# Editing a nanobody against a Microbacterium PIN domain nuclease

A loop aspartate stood out at this site, because all three binding loops (CDRs) of the starting nanobody met it. It belonged to the target, the PIN domain nuclease of a Microbacterium toxin-antitoxin system. All structures were modeled, and every verdict on binding was a prediction from them rather than a measurement.

Target sequence: MTSFLLDTHVWLWMLDDNPRLRGRIRAIVQDESSDLHLSAASLWEISIKMHQGRLRLAGSTEEHLRDRLRVTRVSAVPIDASDAFAAGALPHHHADPFDRMIVTHARALKVPLLTADPRLAAYDVETVMD

Starting nanobody: QVQLVETGGGLVQAGGSLRLSCATSGFTVSLYISGWYRQAPGKERELVASIGIMGNTRYADSVKGRFTISRDNAKNTISLEMNSLKPDDTAVYYCNIRVFVGPSVSNWGQGTQVTVSS

Backbone model:
Amino acid sequence: MTSFLLDTHVWLWMLDDNPRLRGRIRAIVQDESSDLHLSAASLWEISIKMHQGRLRLAGSTEEHLRDRLRVTRVSAVPIDASDAFAAGALPHHHADPFDRMIVTHARALKVPLLTADPRLAAYDVETVMD
Amino acid sequence: QVQLVETGGGLVQAGGSLRLSCATSGFTVSLYISGWYRQAPGKERELVASIGIMGNTRYADSVKGRFTISRDNAKNTISLEMNSLKPDDTAVYYCNIRVFVGPSVSNWGQGTQVTVSS
Repeated sequence: MTSFLLDTHVWLWMLDDNPRLRGRIRAIVQDESSDLHLSAASLWEISIKMHQGRLRLAGSTEEHLRDRLRVTRVSAVPIDASDAFAAGALPHHHADPFDRMIVTHARALKVPLLTADPRLAAYDVETVMD
Repeated sequence: QVQLVETGGGLVQAGGSLRLSCATSGFTVSLYISGWYRQAPGKERELVASIGIMGNTRYADSVKGRFTISRDNAKNTISLEMNSLKPDDTAVYYCNIRVFVGPSVSNWGQGTQVTVSS
């Protein structure tokens, strides 16, 4: 069993079977032996975008989001105080606060981050891209 | 128990139109990727169209520009508008739902026959 952290877009692409989900990332998320994680920061980002009308998910309640985690076999990673401090201490590479927390969680769990954003490769974290 | 019931098929002349409907029960259709599939005699079942939870649609090359998939979340239904029908579209049409990862929901219904005469 190999563990991975998803960035926000990768999880949304899984939900929608988006054609951007391809190559190595697609192979990993399709593999039943993969242990998949999503930061609570990604859920926070999604919630903000839904409130703003920038992201339309049918069934926008917390229960619906929990159901989507369950059906995709993805575990949520909570944000604690250590995570918040560590995210603030990251080098400044233009990452937004959600990306900084996602990187922090990947580092804390010591797992590769599945992402299509090449800017996240600047951090001391293993990134997996297409 | 998940249940899917396809309706709206029939016999139509080439160039004609049909609207297929899929009534779903036992689950909330808006949580899943929804699809229409077809199977002609002697052929394997193939995906015709799909619609994701954010509304992104995909179509088989053979039907692009002629078919439109839609979903009504309030009625828990999936629809397929078929225009400019060709004899090659003759098949039994099925709806189904899936997730990207994990076991598919594989409760296939009886389907609905679409026959396109020349």

Numbering ran sequentially along each chain, without an antibody scheme. The aspartate, target Asp17, formed a salt bridge with binder Arg98. Nearby, CDR2 lay against target Asp16 and several leucines, CDR1 met the helix carrying target Arg68, and binder Phe100 reached from CDR3 into a partly hydrophobic patch. Each design was compared with its parent, the best design up to that point.

## Gly52→Asp, Arg58→Tyr, Phe100→Trp and Pro103→Thr

Binder Gly52 grazed target Asp16, Arg58 hydrogen-bonded to the target Asp17 backbone, and Pro103 brushed target Arg73. Phe100 lay against target Met14, Asp17, Leu21, Arg26, Val29 and Gln30. Replacing all four gave a large predicted loss. No reliable pose emerged, so the cause stayed unclear, although placing one aspartate beside another may have caused repulsion.

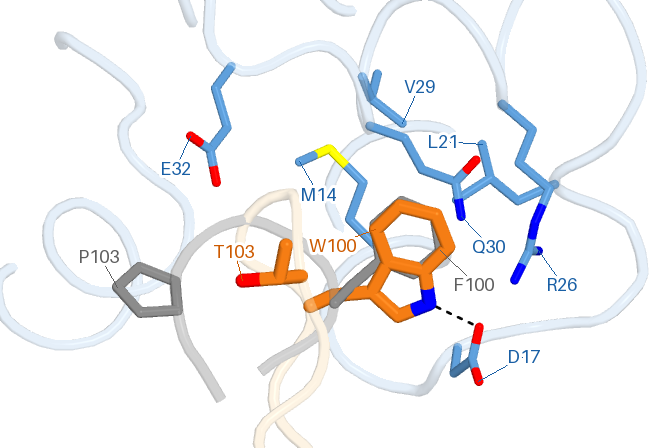
Phe100→Trp and Pro103→Thr, with old side chains gray, new ones orange and target residues, including Met14, Val29 and Glu32, blue. Only one of the repeated predictions is pictured each time, with dashes for its possible hydrogen bonds; the description keeps to bonds found in a majority of the models.

## Ser30→Ile

In CDR1, Ser30 touched target Ala58, and its backbone hydrogen-bonded to target Arg68. With isoleucine, the design ranked about level, and the parent stayed. Ile30 kept both contacts and added target His64, but binder Phe100 lost part of its packing, which may have offset the addition.

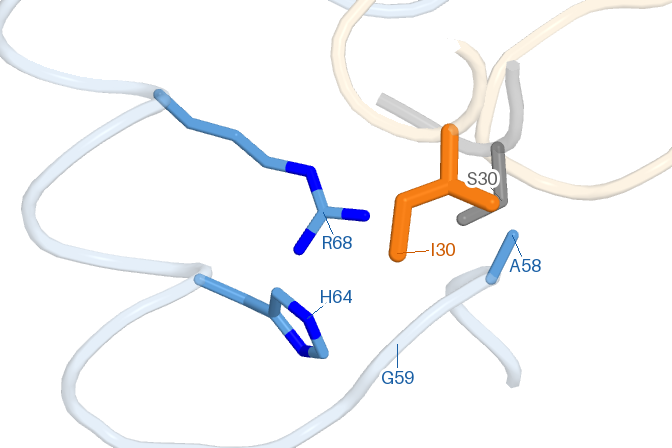
Ser30→Ile beside target Ala58, His64 and Arg68.

## Leu31→Glu, Tyr32→Trp, Gly102→Met and Pro103→Tyr

Binder Leu31 rested on target His64, Asp67 and Arg68. Tyr32 skimmed target Val71, while Gly102 and Pro103 just reached target Arg73. The edited design was a poorer predicted binder. Trp32 packed against target Val71 and Met102 against target Glu32, but Glu31 exchanged leucine's packing for a hydrogen bond to His64. Losing that nonpolar cover may have hurt, though no edit was isolated.

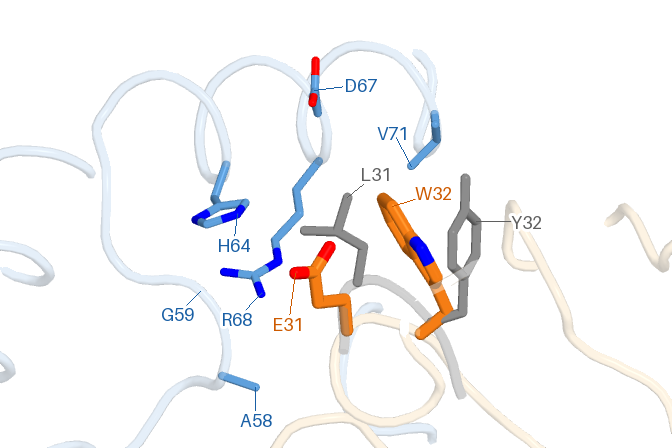
Leu31→Glu and Tyr32→Trp with target His64, Asp67, Arg68 and Val71.

## Ile53→Val

Ile53 in CDR2 contacted target Leu15, Leu57 and Arg68, with a backbone hydrogen bond to target Asp16. Shortening it to valine brought a predicted gain, and this design became the parent. Val53 retained Leu15 and the hydrogen bond. The smaller branched side chain may have fitted more easily, but the contacts alone did not explain the gain.

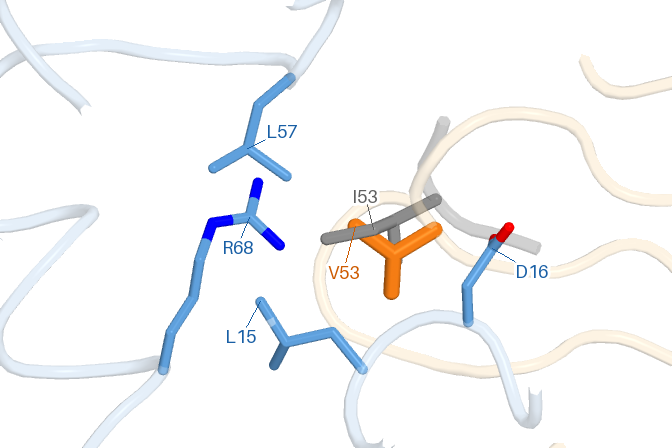
Ile53→Val among target Leu15, Asp16, Leu57 and Arg68.

## Gly52→Asn and Val99→Phe

Binder Gly52 sat at the edge of target Asp16, and Val99 in CDR3 leaned on target Val71. With both enlarged, the design ranked far lower and could not be placed confidently on the target. Crowding at either position was plausible, but the two edits could not be separated.

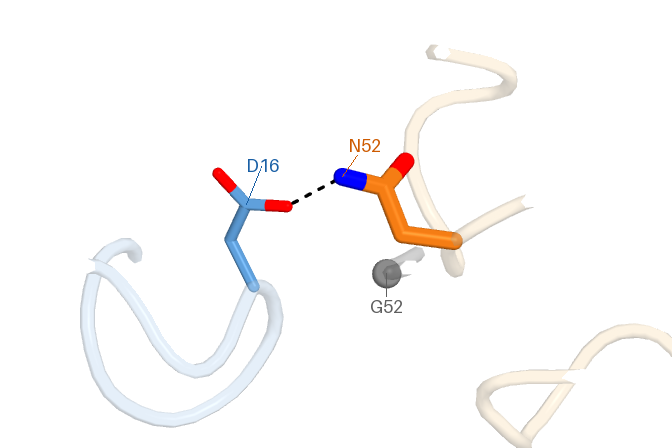
Gly52→Asn next to target Asp16.

## Val101→Pro

In this parent, Val101 of CDR3 touched target Gln30. Proline left predicted binding essentially unchanged and was not kept. It contacted target Val29 as well as Gln30, while binder Tyr32 came off target Val71. The loop apparently accepted the rigid ring without net benefit.

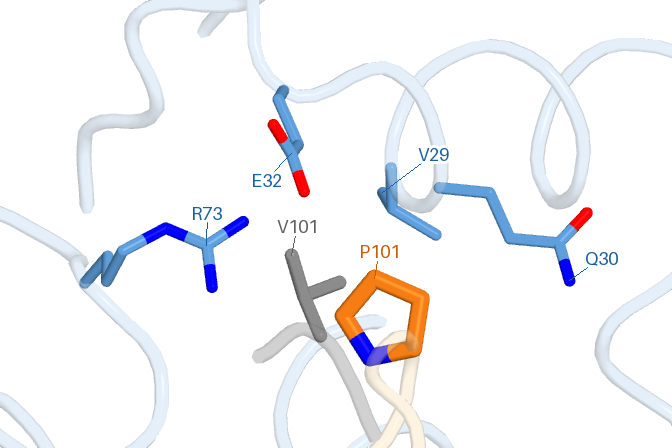
Val101→Pro near target Val29, Gln30, Glu32 and Arg73.

## Leu31→Glu and Phe100→Tyr

Binder Leu31 lay on target Asp67 and Arg68, and Phe100 covered the patch around target Met14, Leu21 and Val29. Together the edits made a far poorer predicted binder. The pose shifted, taking Glu31 to target Ala58 and Tyr100 to target Met14, Leu15, Val71 and Thr72. Glutamate may have been unwelcome beside acidic Asp67, consistent with the earlier design containing it, but tyrosine's share was unresolved.

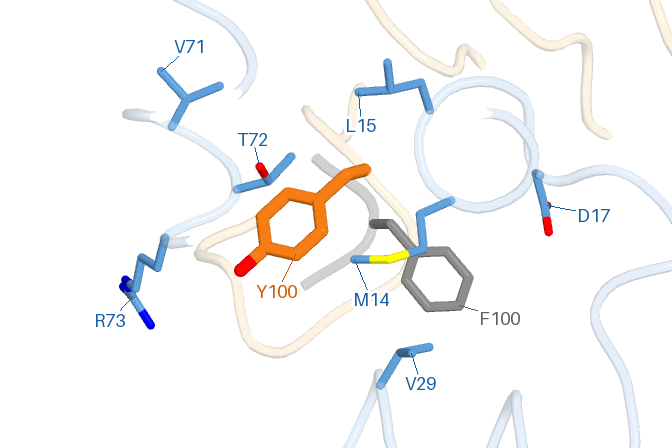
Phe100→Tyr with target Met14, Leu15, Val71 and Thr72.

## Arg58→Asn

Arg58 in CDR2 made both a salt bridge with target Asp17 and a hydrogen bond to its backbone. The asparagine design ranked about the same, leaving the parent in place. Asn58 scarcely reached Asp17, while binder Asn56 gained packing on target Asp16. This salt bridge therefore seemed dispensable, perhaps because binder Arg98 already paired with the same charge.

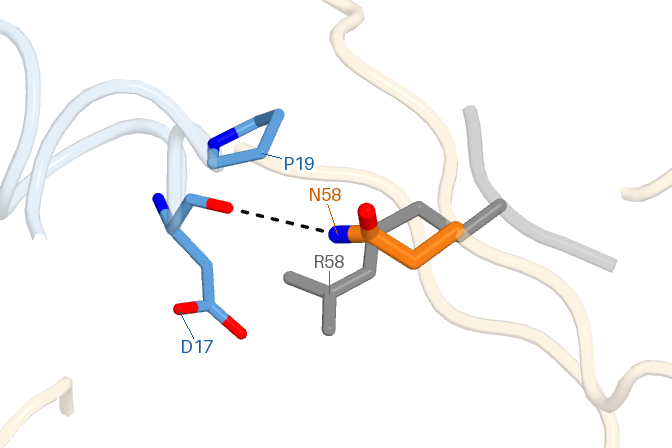
Arg58→Asn beside target Asp17 and Pro19.

## Ile33→Val and Gly55→Asn

Ile33 in CDR1 pressed against target Asp17, and Gly55 in CDR2 lightly touched target Asp16. Editing the pair produced a predicted loss. Val33 moved to Asp16, and Asn55 only grazed target Ala58. CDR2 gained other contacts, but binder Tyr32 and Val99 both left target Val71, suggesting an unfavorable trade that neither edit could be blamed for alone.

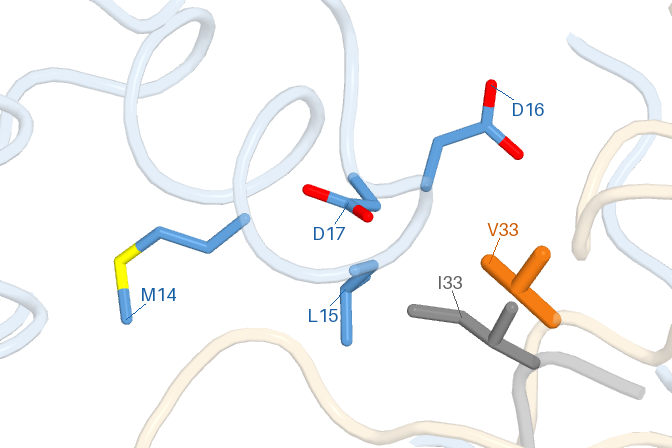
Ile33→Val with target Met14, Leu15, Asp16 and Asp17.

## Asn56→Leu

Asn56 in CDR2 made only glancing contact with the target loop from Asp16 to Pro19. The leucine design ranked higher and was carried forward. Leu56 packed against target Asp16 and Asn18, and binder Val53 gained a backbone-to-backbone hydrogen bond with target Leu15, although binder Ser30 lost its bond to target Arg68. Even polar residues offer carbon surfaces, and covering these probably helped seat CDR2.

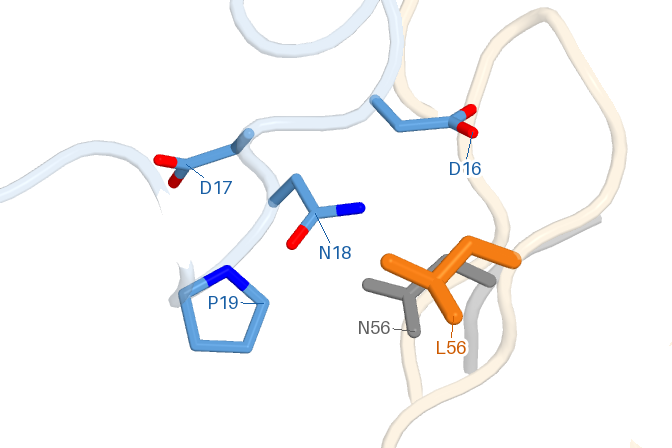
Asn56→Leu alongside target Asp16, Asp17, Asn18 and Pro19.

## Phe100→Tyr

Binder Phe100 still contacted target Met14, Asp17, Leu21, Arg26, Val29 and Gln30. Adding a hydroxyl made no clear difference to the ranking, so phenylalanine stayed. Tyr100 hydrogen-bonded to target Arg73 and the Val29 backbone but gave up Asp17, Leu21 and Arg26. Polar bonds apparently balanced lost packing. This cast more suspicion on Leu31→Glu in the earlier pairing, though the parent differed.

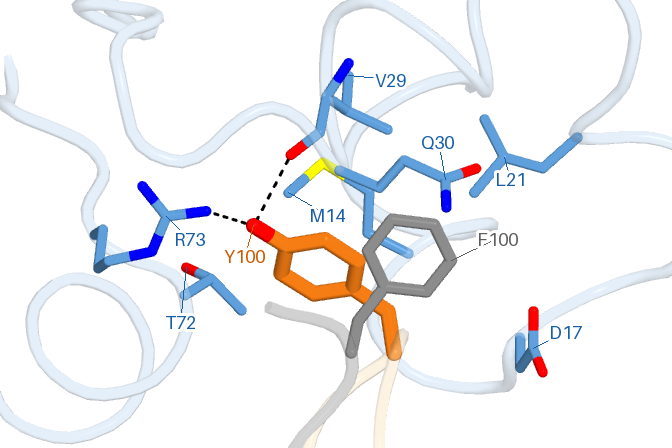
Phe100→Tyr among target Met14, Val29, Gln30 and Arg73.

## Gly52→Ser

Gly52 in CDR2 lay just within reach of target Leu15 and Asp16. Serine made the design a poorer predicted binder. It touched and hydrogen-bonded to Asp16, yet binder Val53 lost its backbone bond to Leu15, and binder Leu56 lost its packing. Even a small side chain seemed to push its neighbors off the target.

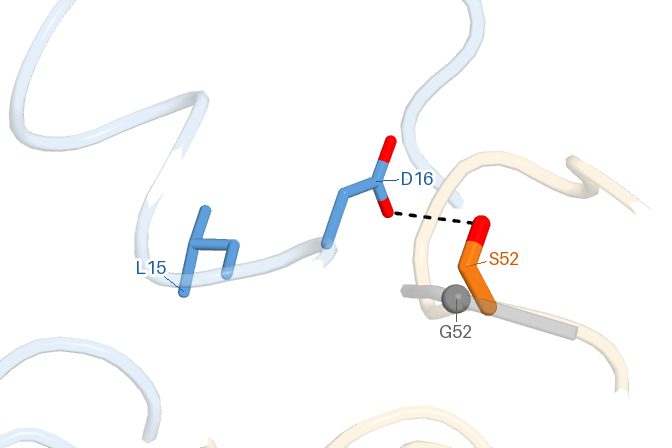
Gly52→Ser beside target Leu15 and Asp16.

## Gly52→Lys, Met54→Asn, Arg98→Asn and Phe100→Tyr

Binder Gly52 bordered target Leu15 and Asp16, while Met54 packed against target Leu12, Asp16 and Leu57. Arg98 paired with target Asp17, and Phe100 occupied the patch around target Met14. A large predicted loss followed these edits. In a shifted pose, Lys52 and Asn54 had no lasting contacts, Asn98 only brushed Leu15, and Tyr100 rested on Asp17. Filling the glycine position while removing hydrophobic packing and a salt bridge probably disrupted too much at once.

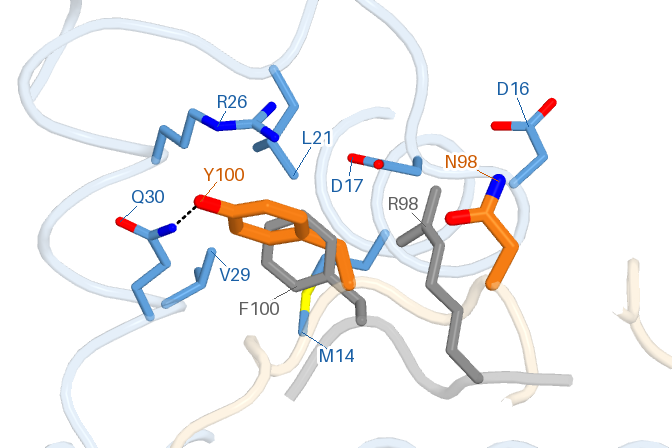
Phe100→Tyr and Arg98→Asn with target Met14, Asp16, Asp17 and Leu21.

## Met54→Leu and Phe100→Ile

Binder Met54 lay against target Leu12, Asp16 and Leu57, with its backbone bonded to Asp16, and Phe100 spanned the target patch from Met14 to Gln30. The double edit gave a better predicted binder and a new parent. Leu54 kept methionine's contacts and added target Leu55, while Ile100 held target Met14, Asp17, Leu21 and Gln30. Branched aliphatic side chains plausibly suited these leucine-bearing surfaces, though the credit could not be divided.

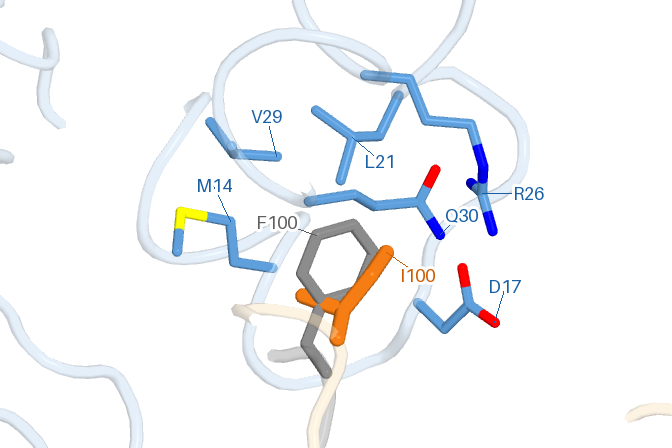
Phe100→Ile among target Met14, Asp17, Leu21, Val29 and Gln30.

## Gly52→Ser in the presence of Leu54 and Ile100

Binder Gly52 still only skirted target Leu15 and Asp16. On this parent, the serine design ranked far lower. Ser52 again hydrogen-bonded to Asp16, but binder Val53 lost its backbone bond to that residue, and binder Ile33 came away from Leu15 and Asp16. The added bond apparently cost more in the surrounding fit than it supplied.

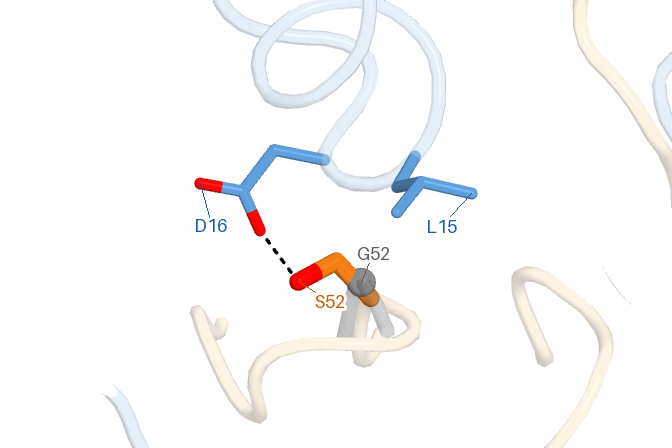
Gly52→Ser with target Leu15 and Asp16.

## Val101→Thr

Val101 in CDR3 now rested against target Arg73. Threonine, similar in shape but polar, was neutral in the prediction and was not adopted. It made only faint contact with target Val29, Gln30 and Glu32, suggesting that the packing on Arg73 had contributed little.

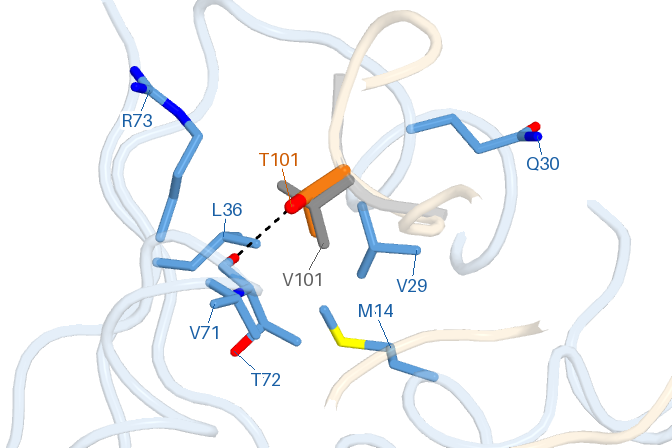
Val101→Thr near target Val29, Gln30 and Arg73.

## Tyr32→Leu

Tyr32 in CDR1 packed against target Val71. Exchanging it for leucine caused a large predicted loss. Leu32 still reached Val71, and binder Ser30 even gained contacts. However, binder Leu31 traded Val71 for target His64, and binder Arg98 lost its packing on target Asp17. The aromatic ring may have braced the neighboring loops, though the contacts did not fully explain so large a drop.

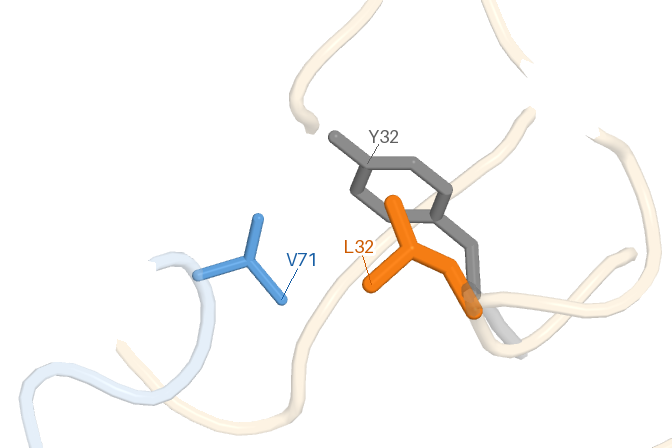
Tyr32→Leu beside target Val71.

## Thr28→Asp, Arg58→Gln, Val101→Pro and Pro103→Lys

Binder Thr28 had no stable target partner, and Arg58 by now only grazed target Asp17 and Pro19. Val101 lay on target Arg73, and Pro103 skimmed target Glu32. This combination ranked higher, and all four edits were kept. Gln58 hydrogen-bonded to the Asp17 backbone and packed against Pro19, while Pro101 met target Gln30. Asp28 stayed clear of the target, and Lys103 hardly reached Glu32. The renewed contact at position 58 was a plausible contributor, but none of the edits was isolated on this parent.

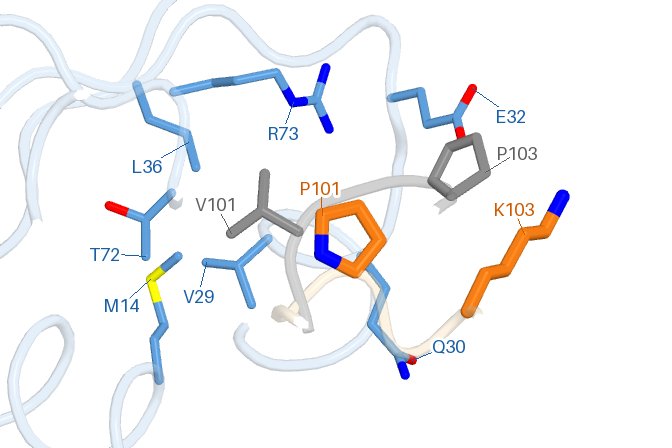
Val101→Pro and Pro103→Lys near target Val29, Gln30, Glu32 and Arg73.

## The resulting nanobody

That design was the best overall and ranked far higher than the start, with a confidently modeled interface. It carried Thr28→Asp, Ile53→Val, Met54→Leu, Asn56→Leu, Arg58→Gln, Phe100→Ile, Val101→Pro and Pro103→Lys.

Final sequence: QVQLVETGGGLVQAGGSLRLSCATSGFDVSLYISGWYRQAPGKERELVASIGVLGLTQYADSVKGRFTISRDNAKNTISLEMNSLKPDDTAVYYCNIRVIPGKSVSNWGQGTQVTVSS

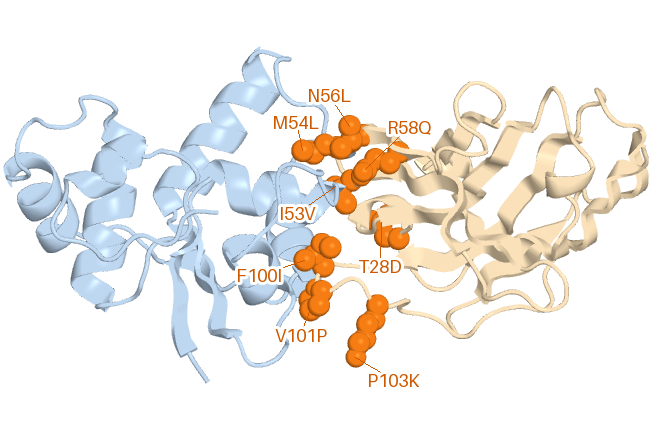
The whole final complex, with the target pale blue, the binder pale orange and side chains that differ from the start as orange spheres.

## What the target wanted from a binder

The predictions favored a CDR2 fitted closely against target Leu15 and Asp16, with hydrogen bonds from its backbone and packing from aliphatic side chains. In the binder, that meant glycine at 52, valine at 53 and leucine at 56, each supported by single edits. Leucine at 54 and isoleucine at 100 were favored as a pair, so the patch around target Met14 did not require an aromatic ring.

The best models also kept binder Ile33 and Arg98 on target Asp17, and binder Leu31, an aromatic Tyr32 and Val99 around target Val71. Binder positions 30, 58 and 101 were more tolerant of change.

The predictions argued most directly against adding a side chain at binder position 52 or putting leucine at 32. Glutamate at 31 was suspect too, though it appeared only in combinations. Across the site, a new hydrogen bond tended to bring no predicted gain when it displaced existing packing or backbone contacts.